Student: How does an antibody hold on to a patch of helices that offers mostly hydrocarbon and aromatic rings, with a lysine and an arginine among them? The target is an endonuclease domain-containing protein from Flaviaesturariibacter amylovorans, and the binder is an antibody Fv, numbered sequentially along each chain.

Target sequence: MEQNLEFYHYQQALSGNYAVLKQYAQRMRAAPTPAEALLWGYLRGSRQQGLHFRRQHVMYGYIVDFICLTRWLIVELDGGIHNRPDQQAWDAQRTLKLEAKGYQVLRYPNEAVFAAPWKVTTEIVAAALARPHRPLKGDQP

Starting Fv: VH: EVQLQQSGAELVKPGASVKLSCTASGFNFRIFFMHWVKQRPEQGLEWIGRILPIVSLTKYDPKFQGKATITADTSSNSAYLQLSSLTSEDTAVYYCSRSGFNGFALYWGQGTLVTVSA VL: DIQMTQSPSSLSASLGGKVTITCKASQDISNDLAWYQHKPGKGPRLLIHYASRLQPGIPSRFSGSGSGRDYSFSISNLEPEDIATYYCLQNYDGSTFGGGTKLEIK

Predicted structure:
């Protein structure tokens, strides 16, 4: 938890440095939070109606928790640190920037994922399928 | 393939406790709910509760609060059901089950018969 | 605590016939309902999930419908292997089985 907070703030400071962000994304994928591991288990391998999700994806100077590139959908998991006012302001600015790029951003508290991951994935899939579809070759970084 | 192997039959005395095990293989044990279900011939199926092993998060039917304790050990890929203060009403077959991705119990163990007899 | 009222408690029907079983929830459960077949000596078999979706590998003569609090399950073209007890299960808040329906083929 404390380590994830430091990466979050460091990500803010290093926005725009793709090579550094890629390294941090690899480390985050190797050591997921329990909520990230649980939700990834439901989303990986196109298990949700053939929708392809990626995790800890580097884009626009950020690392996002989950993304379905073909459907313009980002999913973020929020731990207890999001109760802090400075963190809430940062999260709001991040969301606005990602939305300006054409993405829908969904946010879930970790507790919702633990309580009923199938309900969370049902909402994610419904949101994704309501989005316009685009080919993956248009999403190359 | 998903497999759930339950511990063997138990013959126990009233007032004692018993701990049943369910050992899983063929899937990532940490991220699936494991359920326990009681089956008596005249009473049908009763959901006891579930555990999410990755965070040890349990939920119980209110009728089993104080009677049942569900635990999991991710190092041995095993879920456990402990039943306390046994009575004749606890004589039943107990099933463990893993949920599917839709949240419904999909894979079932073979069942464990518990007989409570003086 | 969500209660599930399943009707009838038993049925007798002829081979090739059709039967219908109902479950009523004590509150709206938003189609978070499944139907199971249970035979002695075996674990329950999931037939229908999300009220109406047929589980892979289950014959299409099994069907489910309903919404809100009221759900139905039907078996058409009854076969001898359909002799079993059938249960609904809500999964909206915890889980609750219905009381079961014993099906006999006369």
């Amino acid at each position: 938890m404390e380590q994830n907070l430091e990466f979050y703030h460091y990500q803010q400071a290093l926005s725009g440095n793709y090579a550094v962000l890629k390294q941090y994304a690899q480390r985050m994928r190797a050591a997921p939070t329990p909520a990230e591991a649980l939700l990834w288990g439901y989303l990986r391998g196109s298990r949700q109606q053939g929708l392809h999700f990626r995790r800890q994806h580097v884009m626009y100077g950020y690392i996002v928790d989950f993304i379905c590139l073909t459907r313009w959908l980002i999913v973020e998991l929020d731990g207890g640190i999001h109760n802090r006012p400075d963190q809430q302001a940062w999260d709001a600015q991040r969301t606005l920037k990602l939305e300006a790029k054409g993405y829908q951003v969904l946010r879930y508290p970790n507790e919702a994922v633990f309580a009923a991951p199938w309900k969370v994935t049902t909402e994610i899939v419904a949101a994704a399928l309501a989005r316009p579809h685009r080919p993956l070759k248009g999403d190359q970084p | 393939e998903v497999q759930l192997q339950q511990s063997g039959a138990e013959l126990v005395k009233p007032g004692a406790s018993v701990k049943l095990s369910c050992t899983a293989s063929g899937f990532n044990f940490r991220i699936f709910f494991m359920h326990w279900v009681k089956q008596r011939p005249e009473q049908g199926l009763e959901w006891i509760g579930r555990i999410l092993p990755i965070v040890s998060l349990t939920k119980y039917d209110p009728k089993f609060q104080g009677k049942a304790t569900i635990t999991a050990d991710t190092s041995s890929n095993s879920a456990y059901l402990q039943l306390s203060s046994l009575t004749s009403e606890d004589t039943a077959v107990y099933y463990c089950s893993r949920s599917g991705f839709n949240g419904f119990a999909l894979y079932w163990g073979q069942g464990t018969l518990v007989t409570v007899s003086a | 605590d969500i209660q599930m009222t399943q009707s009838p408690s038993s049925l007798s029907a002829s081979l090739g016939g059709k039967v219908t079983i109902t479950c009523k929830a004590s509150q709206d459960i938003s189609n978070d309902l499944a139907w199971y077949q249970h035979k002695p000596g075996k674990g329950p078999r999931l037939l229908i999930h999300y009220a109406s979706r047929l589980q892979p590998g289950i014959p299409s003569r099994f069907s489910g419908s309903g919404s809100g609090r009221d759900y139905s399950f039907s078996i058409s073209n009854l076969e001898p292997e359909d002799i079993a007890t059938y249960y609904c299960l809500q999964n909206y808040d915890g889980s609750t089985f219905g009381g079961g329906t014993k099906l006999e083929i006369k």

Tutor: Such a surface calls for matching shapes without stranding polar groups. All the structures and binding effects we discuss come from a prediction model, not from laboratory measurement. We compare each mutant with the parent, the best design up to that point.

Student: Take heavy-chain Val55 to Leu, in CDR-H2. The valine rests against the target's Pro34 and Phe114.

Tutor: The modelled interaction gets much weaker. Leucine touches the same pair, but nearby heavy-chain Leu57 loses contact with Phe114. Branching one carbon farther from the backbone may give leucine an awkward shape for this spot.

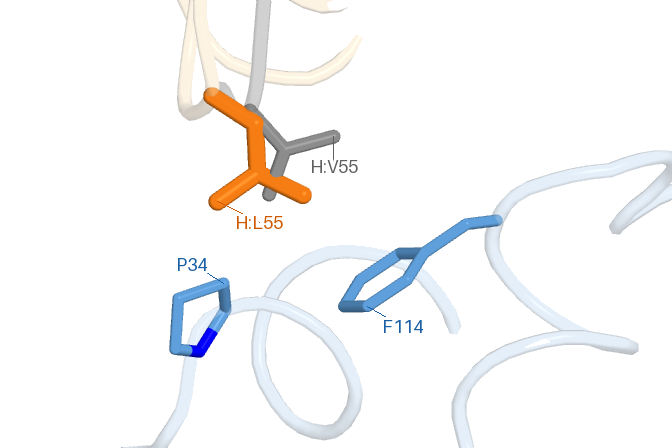
Heavy-chain Val55 to Leu beside Pro34 and Phe114, with the old side chain gray, the new one orange and target residues blue. Dashes in these pictures mark polar contacts in a single prediction; the description keeps to bonds found in a majority of the models.

Student: What about light-chain Tyr92 to Glu, in CDR-L3? Its backbone hydrogen-bonds to the target's Lys119.

Tutor: It ranks about level with the parent, which stays. Glutamate keeps that bond and adds a salt bridge to Lys119. The attraction may only just repay the cost of pulling both charges away from water.

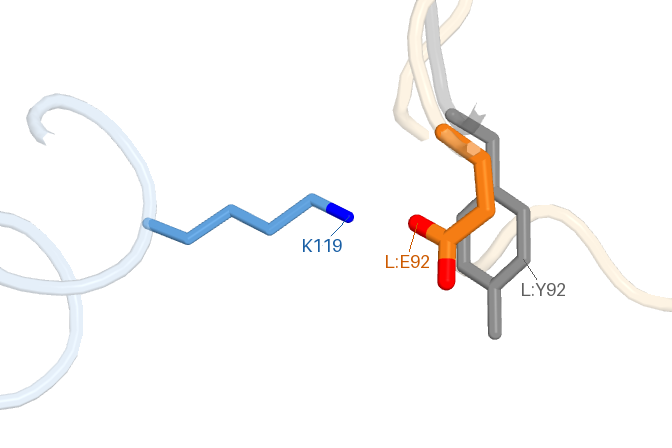
Light-chain Tyr92 to Glu, with the target's Lys119.

Student: And heavy-chain Val55 to Ile, again at the contact with the target's Pro34 and Phe114?

Tutor: Predicted binding is essentially unchanged, so valine remains for now. Isoleucine meets both residues. Like valine, and unlike leucine, it branches at the beta carbon, which probably preserves the fit.

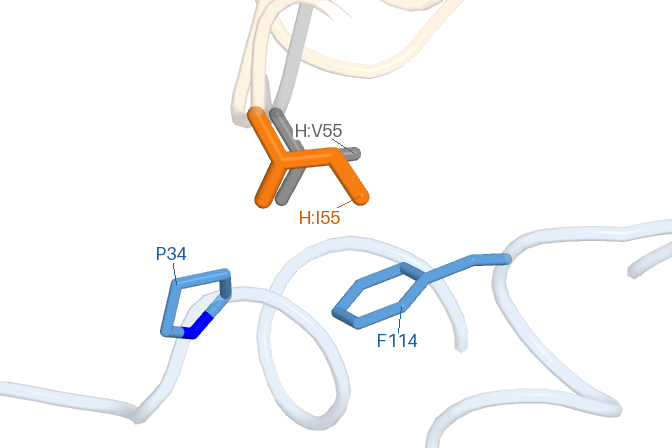
Heavy-chain Val55 to Ile, with the target's Pro34 and Phe114.

Student: Suppose we pair heavy-chain Gly100 to Glu with Asn102 to Tyr, both in CDR-H3. The originals only graze the target's Tyr42 and Trp118, respectively.

Tutor: That is expected to hurt badly, and no reliable binding pose emerges. The larger side chains might crowd the interface, or the loop might need glycine's flexibility. We cannot tell which edit is responsible.

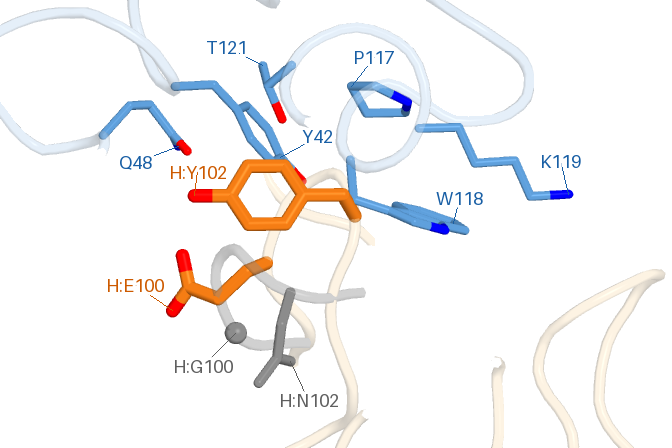
Heavy-chain Gly100 to Glu and Asn102 to Tyr, overlaid on the parent's pose near the target's Tyr42, Trp118 and Lys119.

Student: How does heavy-chain Val55 to Trp fare, where valine meets the target's Pro34 and Phe114?

Tutor: It ranks far worse. The model cannot place the antibody with confidence, so there are no trustworthy contacts to read. The indole is probably too bulky for a space that accommodates valine or isoleucine.

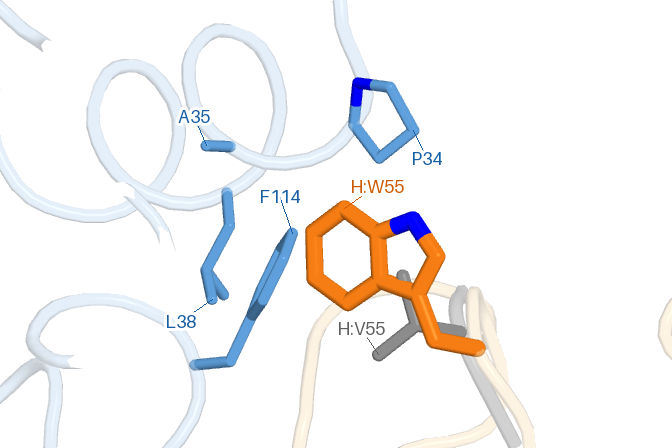
Heavy-chain Val55 to Trp, superimposed on the parent's pose by the target's Pro34, Leu38 and Phe114.

Student: Heavy-chain Phe101, in CDR-H3, lies against the target's Tyr42 and Arg47. What does Phe101 to Tyr do?

Tutor: The modelled interaction holds steady, and we keep phenylalanine. The tyrosine ring retains both contacts while the residue gains a hydrogen bond to Arg47. That bond may simply replace one with water, for little net gain.

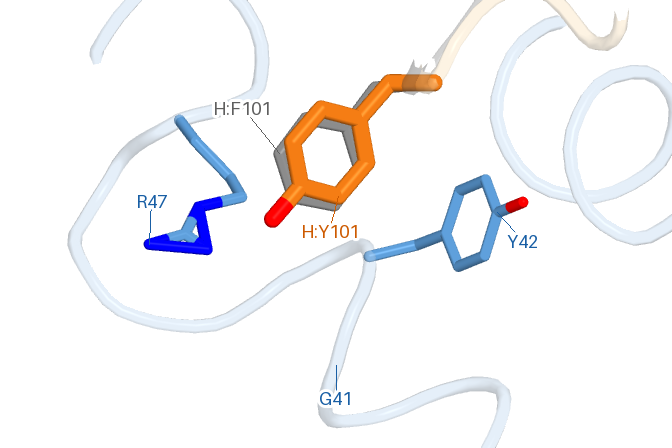
Heavy-chain Phe101 to Tyr, with the target's Tyr42 and Arg47.

Student: Now combine heavy-chain Phe33 to His, in CDR-H1, with Val55 to Ile. The phenylalanine sits on the target's Pro117 and Trp118, and the valine on Pro34 and Phe114.

Tutor: This mutant is predicted to bind better, and both edits pass into the new parent. Ile55 keeps valine's contacts. His33 still covers Pro117 and Trp118, and also hydrogen-bonds to the backbone of Phe114. Since Ile55 alone is neutral, histidine is the likelier contributor, offering a flat ring with a polar edge, though the two edits could cooperate.

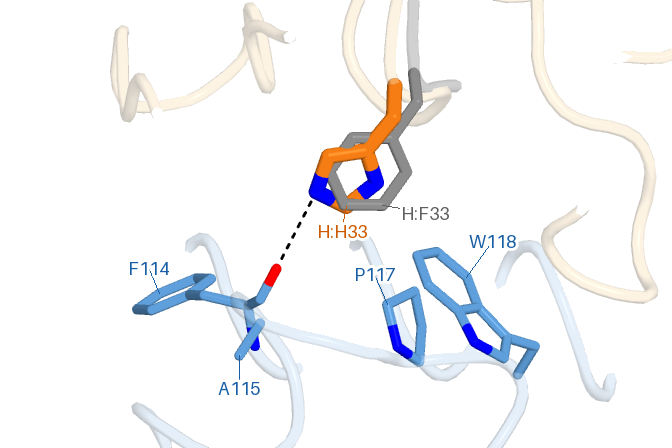
Heavy-chain Phe33 to His, with the target's Phe114, Pro117 and Trp118.

Student: What happens with heavy-chain Asn102 to Ser? The asparagine just brushes the target's Trp118.

Tutor: The ranking hardly moves, so the parent stands. Serine is just as marginal a contact. Elsewhere, heavy-chain His33 loses its hydrogen bond and light-chain Asp32 loses a salt bridge to the target's Lys119. The contacts don't explain why this costs nothing apparent, which cautions against crediting any single bond.

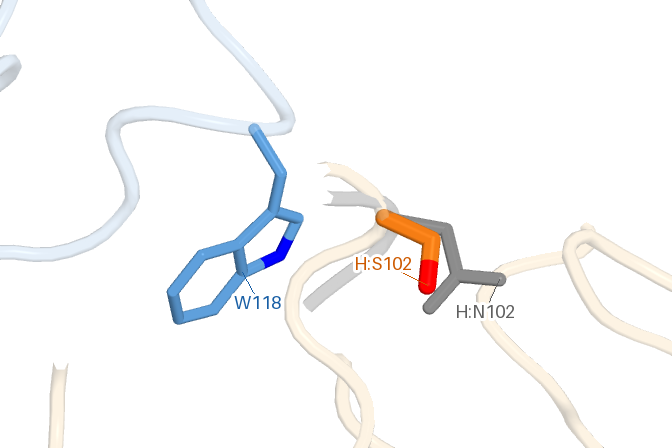
Heavy-chain Asn102 to Ser, with the target's Trp118.

Student: Consider light-chain Asn91 to Ile, in CDR-L3. That asparagine scarcely reaches the target's Trp118 and Lys119.

Tutor: The modelled interaction gets stronger, and Ile91 joins the parent. It settles against Trp118, while heavy-chain Phe32 gains contact with the target's Tyr42. A hydrocarbon side chain likely suits the indole surface better than a polar amide, and the antibody may seat itself a little differently.

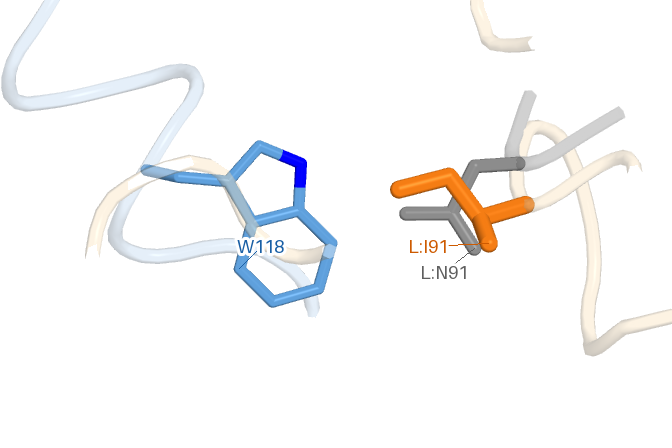
Light-chain Asn91 to Ile, with the target's Trp118.

Student: And heavy-chain Ile55 to Phe together with Gly103 to Ile? Ile55 contacts the target's Pro34 and Phe114, while Gly103, in CDR-H3, skims Trp118.

Tutor: The pair is predicted to bind much worse, without a credible pose. Crowding at position 55 would fit the tryptophan result, but replacing glycine could also distort CDR-H3. Neither edit is tested alone.

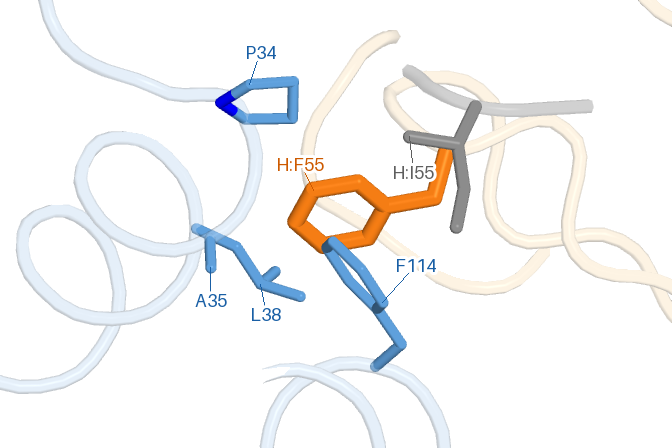
Heavy-chain Ile55 to Phe, laid onto the parent's pose near the target's Pro34, Leu38 and Phe114.

Student: What if heavy-chain Asn102 to Ile accompanies light-chain Tyr92 to Glu? In this parent, the asparagine only grazes the target's Trp118, and the tyrosine only grazes Lys119.

Tutor: That combination ranks worse. Glu92 makes a backbone hydrogen bond and a salt bridge to Lys119, but Ile102 gains no real hold on Trp118, and heavy-chain His33 slips off the target's Pro117. Glu92 is neutral in the starting design, which casts suspicion on Ile102, though the parent has since changed.

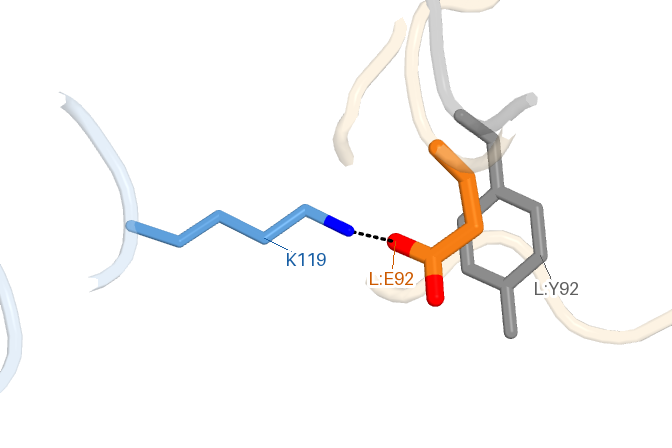
Light-chain Tyr92 to Glu, shown with the target's Lys119.

Student: Take heavy-chain Phe32 to Leu, in CDR-H1, with light-chain Tyr92 to Phe. Phe32 leans on the target's Tyr42, and Tyr92 has only a glancing contact with Lys119.

Tutor: Together they are expected to hurt. Leu32 still meets Tyr42, and the Phe92 backbone hydrogen-bonds to Lys119. However, heavy-chain His33 loses both its bond to the target's Phe114 and its contact with Pro117. Removing the neighboring ring may shift CDR-H1, but the two edits cannot be separated.

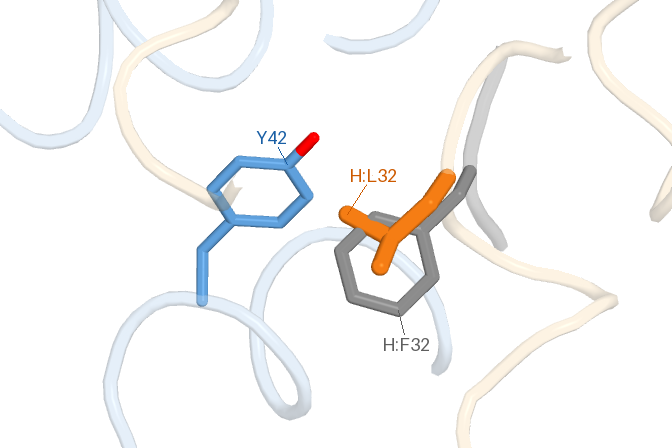
Heavy-chain Phe32 to Leu, with the target's Tyr42.

Student: Light-chain Asp32, in CDR-L1, forms a salt bridge with the target's Lys119. How about Asp32 to Glu?

Tutor: It makes no appreciable difference to predicted binding, and aspartate stays. Glutamate forms the same bridge, presumably because the flexible lysine adjusts to the extra length.

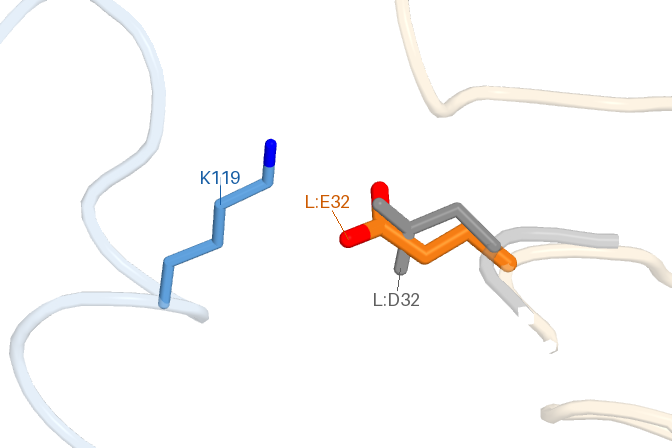
Light-chain Asp32 to Glu, with the target's Lys119.

Student: What of heavy-chain Ile31 to Met, in CDR-H1? The isoleucine nestles against the target's Leu38 and Gly41.

Tutor: The modelled interaction gets weaker. Methionine keeps Leu38 but trades Gly41 for Ala37, and heavy-chain Phe32 loses the target's Tyr42. Glycine leaves a shallow hollow on a helix, which compact isoleucine may fill better than a long, flexible side chain.

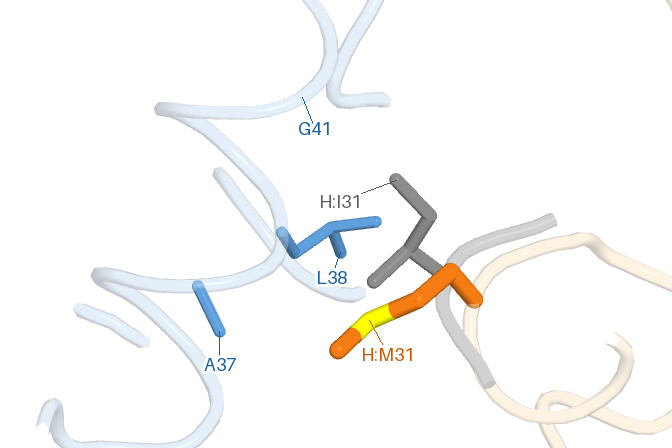
Heavy-chain Ile31 to Met, with the target's Ala37, Leu38 and Gly41.

Student: And light-chain Asp32 to Trp, replacing the aspartate that pairs with the target's Lys119?

Tutor: This edit is expected to help, and the mutant becomes the parent. The salt bridge goes, but tryptophan lies against both Trp118 and Lys119, and heavy-chain Leu57 regains contact with the target's Phe114. Lysine has a long hydrocarbon stem, so covering it and the adjacent indole plausibly outweighs an exposed charge pair.

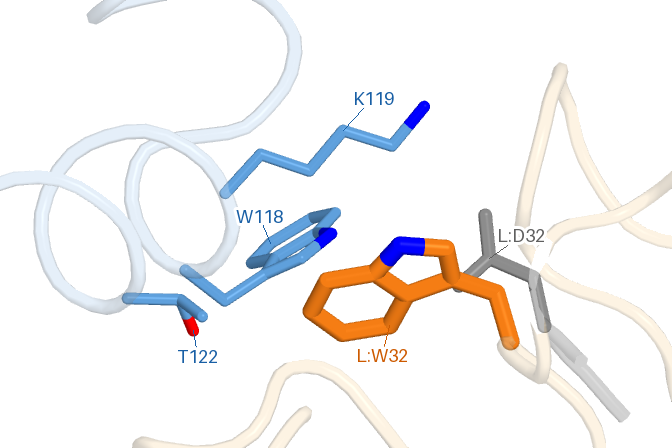
Light-chain Asp32 to Trp, with the target's Trp118 and Lys119.

Student: Suppose we make heavy-chain His33 to Leu and Phe101 to Val. His33 bonds to the target's Phe114 backbone and covers Pro117 and Trp118, while Phe101 spans Tyr42 and Arg47.

Tutor: The mutant ranks far worse. Leu33 retains only Trp118, and Val101 only Tyr42. Flat rings probably bridge these surfaces in a way smaller aliphatic groups cannot, though each edit's share of the loss is unknown.

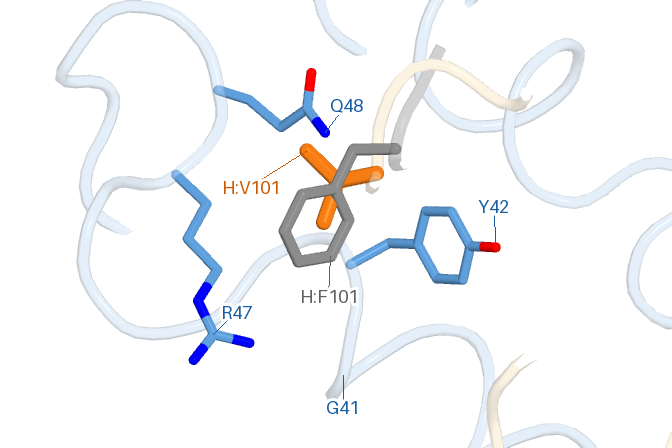
Heavy-chain Phe101 to Val, with the target's Tyr42 and Arg47.

Student: Which design comes out best overall?

Tutor: The one carrying heavy-chain His33 and Ile55 with light-chain Trp32 and Ile91. It is predicted to bind far better than the starting antibody, and its modelled interface is confident.

Final Fv: VH: EVQLQQSGAELVKPGASVKLSCTASGFNFRIFHMHWVKQRPEQGLEWIGRILPIISLTKYDPKFQGKATITADTSSNSAYLQLSSLTSEDTAVYYCSRSGFNGFALYWGQGTLVTVSA VL: DIQMTQSPSSLSASLGGKVTITCKASQDISNWLAWYQHKPGKGPRLLIHYASRLQPGIPSRFSGSGSGRDYSFSISNLEPEDIATYYCLQIYDGSTFGGGTKLEIK

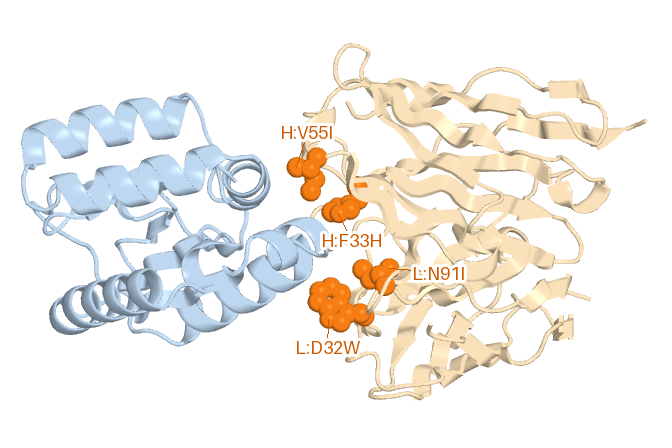
The whole final complex, with the target pale blue, the binder pale orange and side chains that differ from the start as orange spheres.

Student: So what does this target want from a binder?

Tutor: The predictions favor closely fitted nonpolar contact. Around the target's Pro34, Leu38, Gly41 and Phe114, that comes from heavy-chain Ile31, Leu52, Ile54, Ile55 and Leu57, with position 55 preferring valine or isoleucine. Heavy-chain Phe32 meets the target's Tyr42, and phenylalanine or tyrosine at heavy-chain 101 spans Tyr42 and Arg47.

The target's Trp118 is best served by heavy-chain His33, light-chain Ile91 and light-chain Trp32, which also covers Lys119. Hydrogen bonds complete the interface: heavy-chain His33 and Arg50 reach the target's backbone at Phe114 and Ala115, and the light-chain Tyr92 backbone reaches Lys119.

The predictions argue against leucine or large rings at heavy-chain 55 and methionine at heavy-chain 31. Less certainly, since those edits come in pairs, they discourage enlarging heavy-chain 100, 102 and 103 or removing the rings at heavy-chain 32, 33 and 101. Adding a salt bridge to Lys119 or a hydrogen bond to Arg47 brings no predicted gain, so shape and nonpolar coverage come first.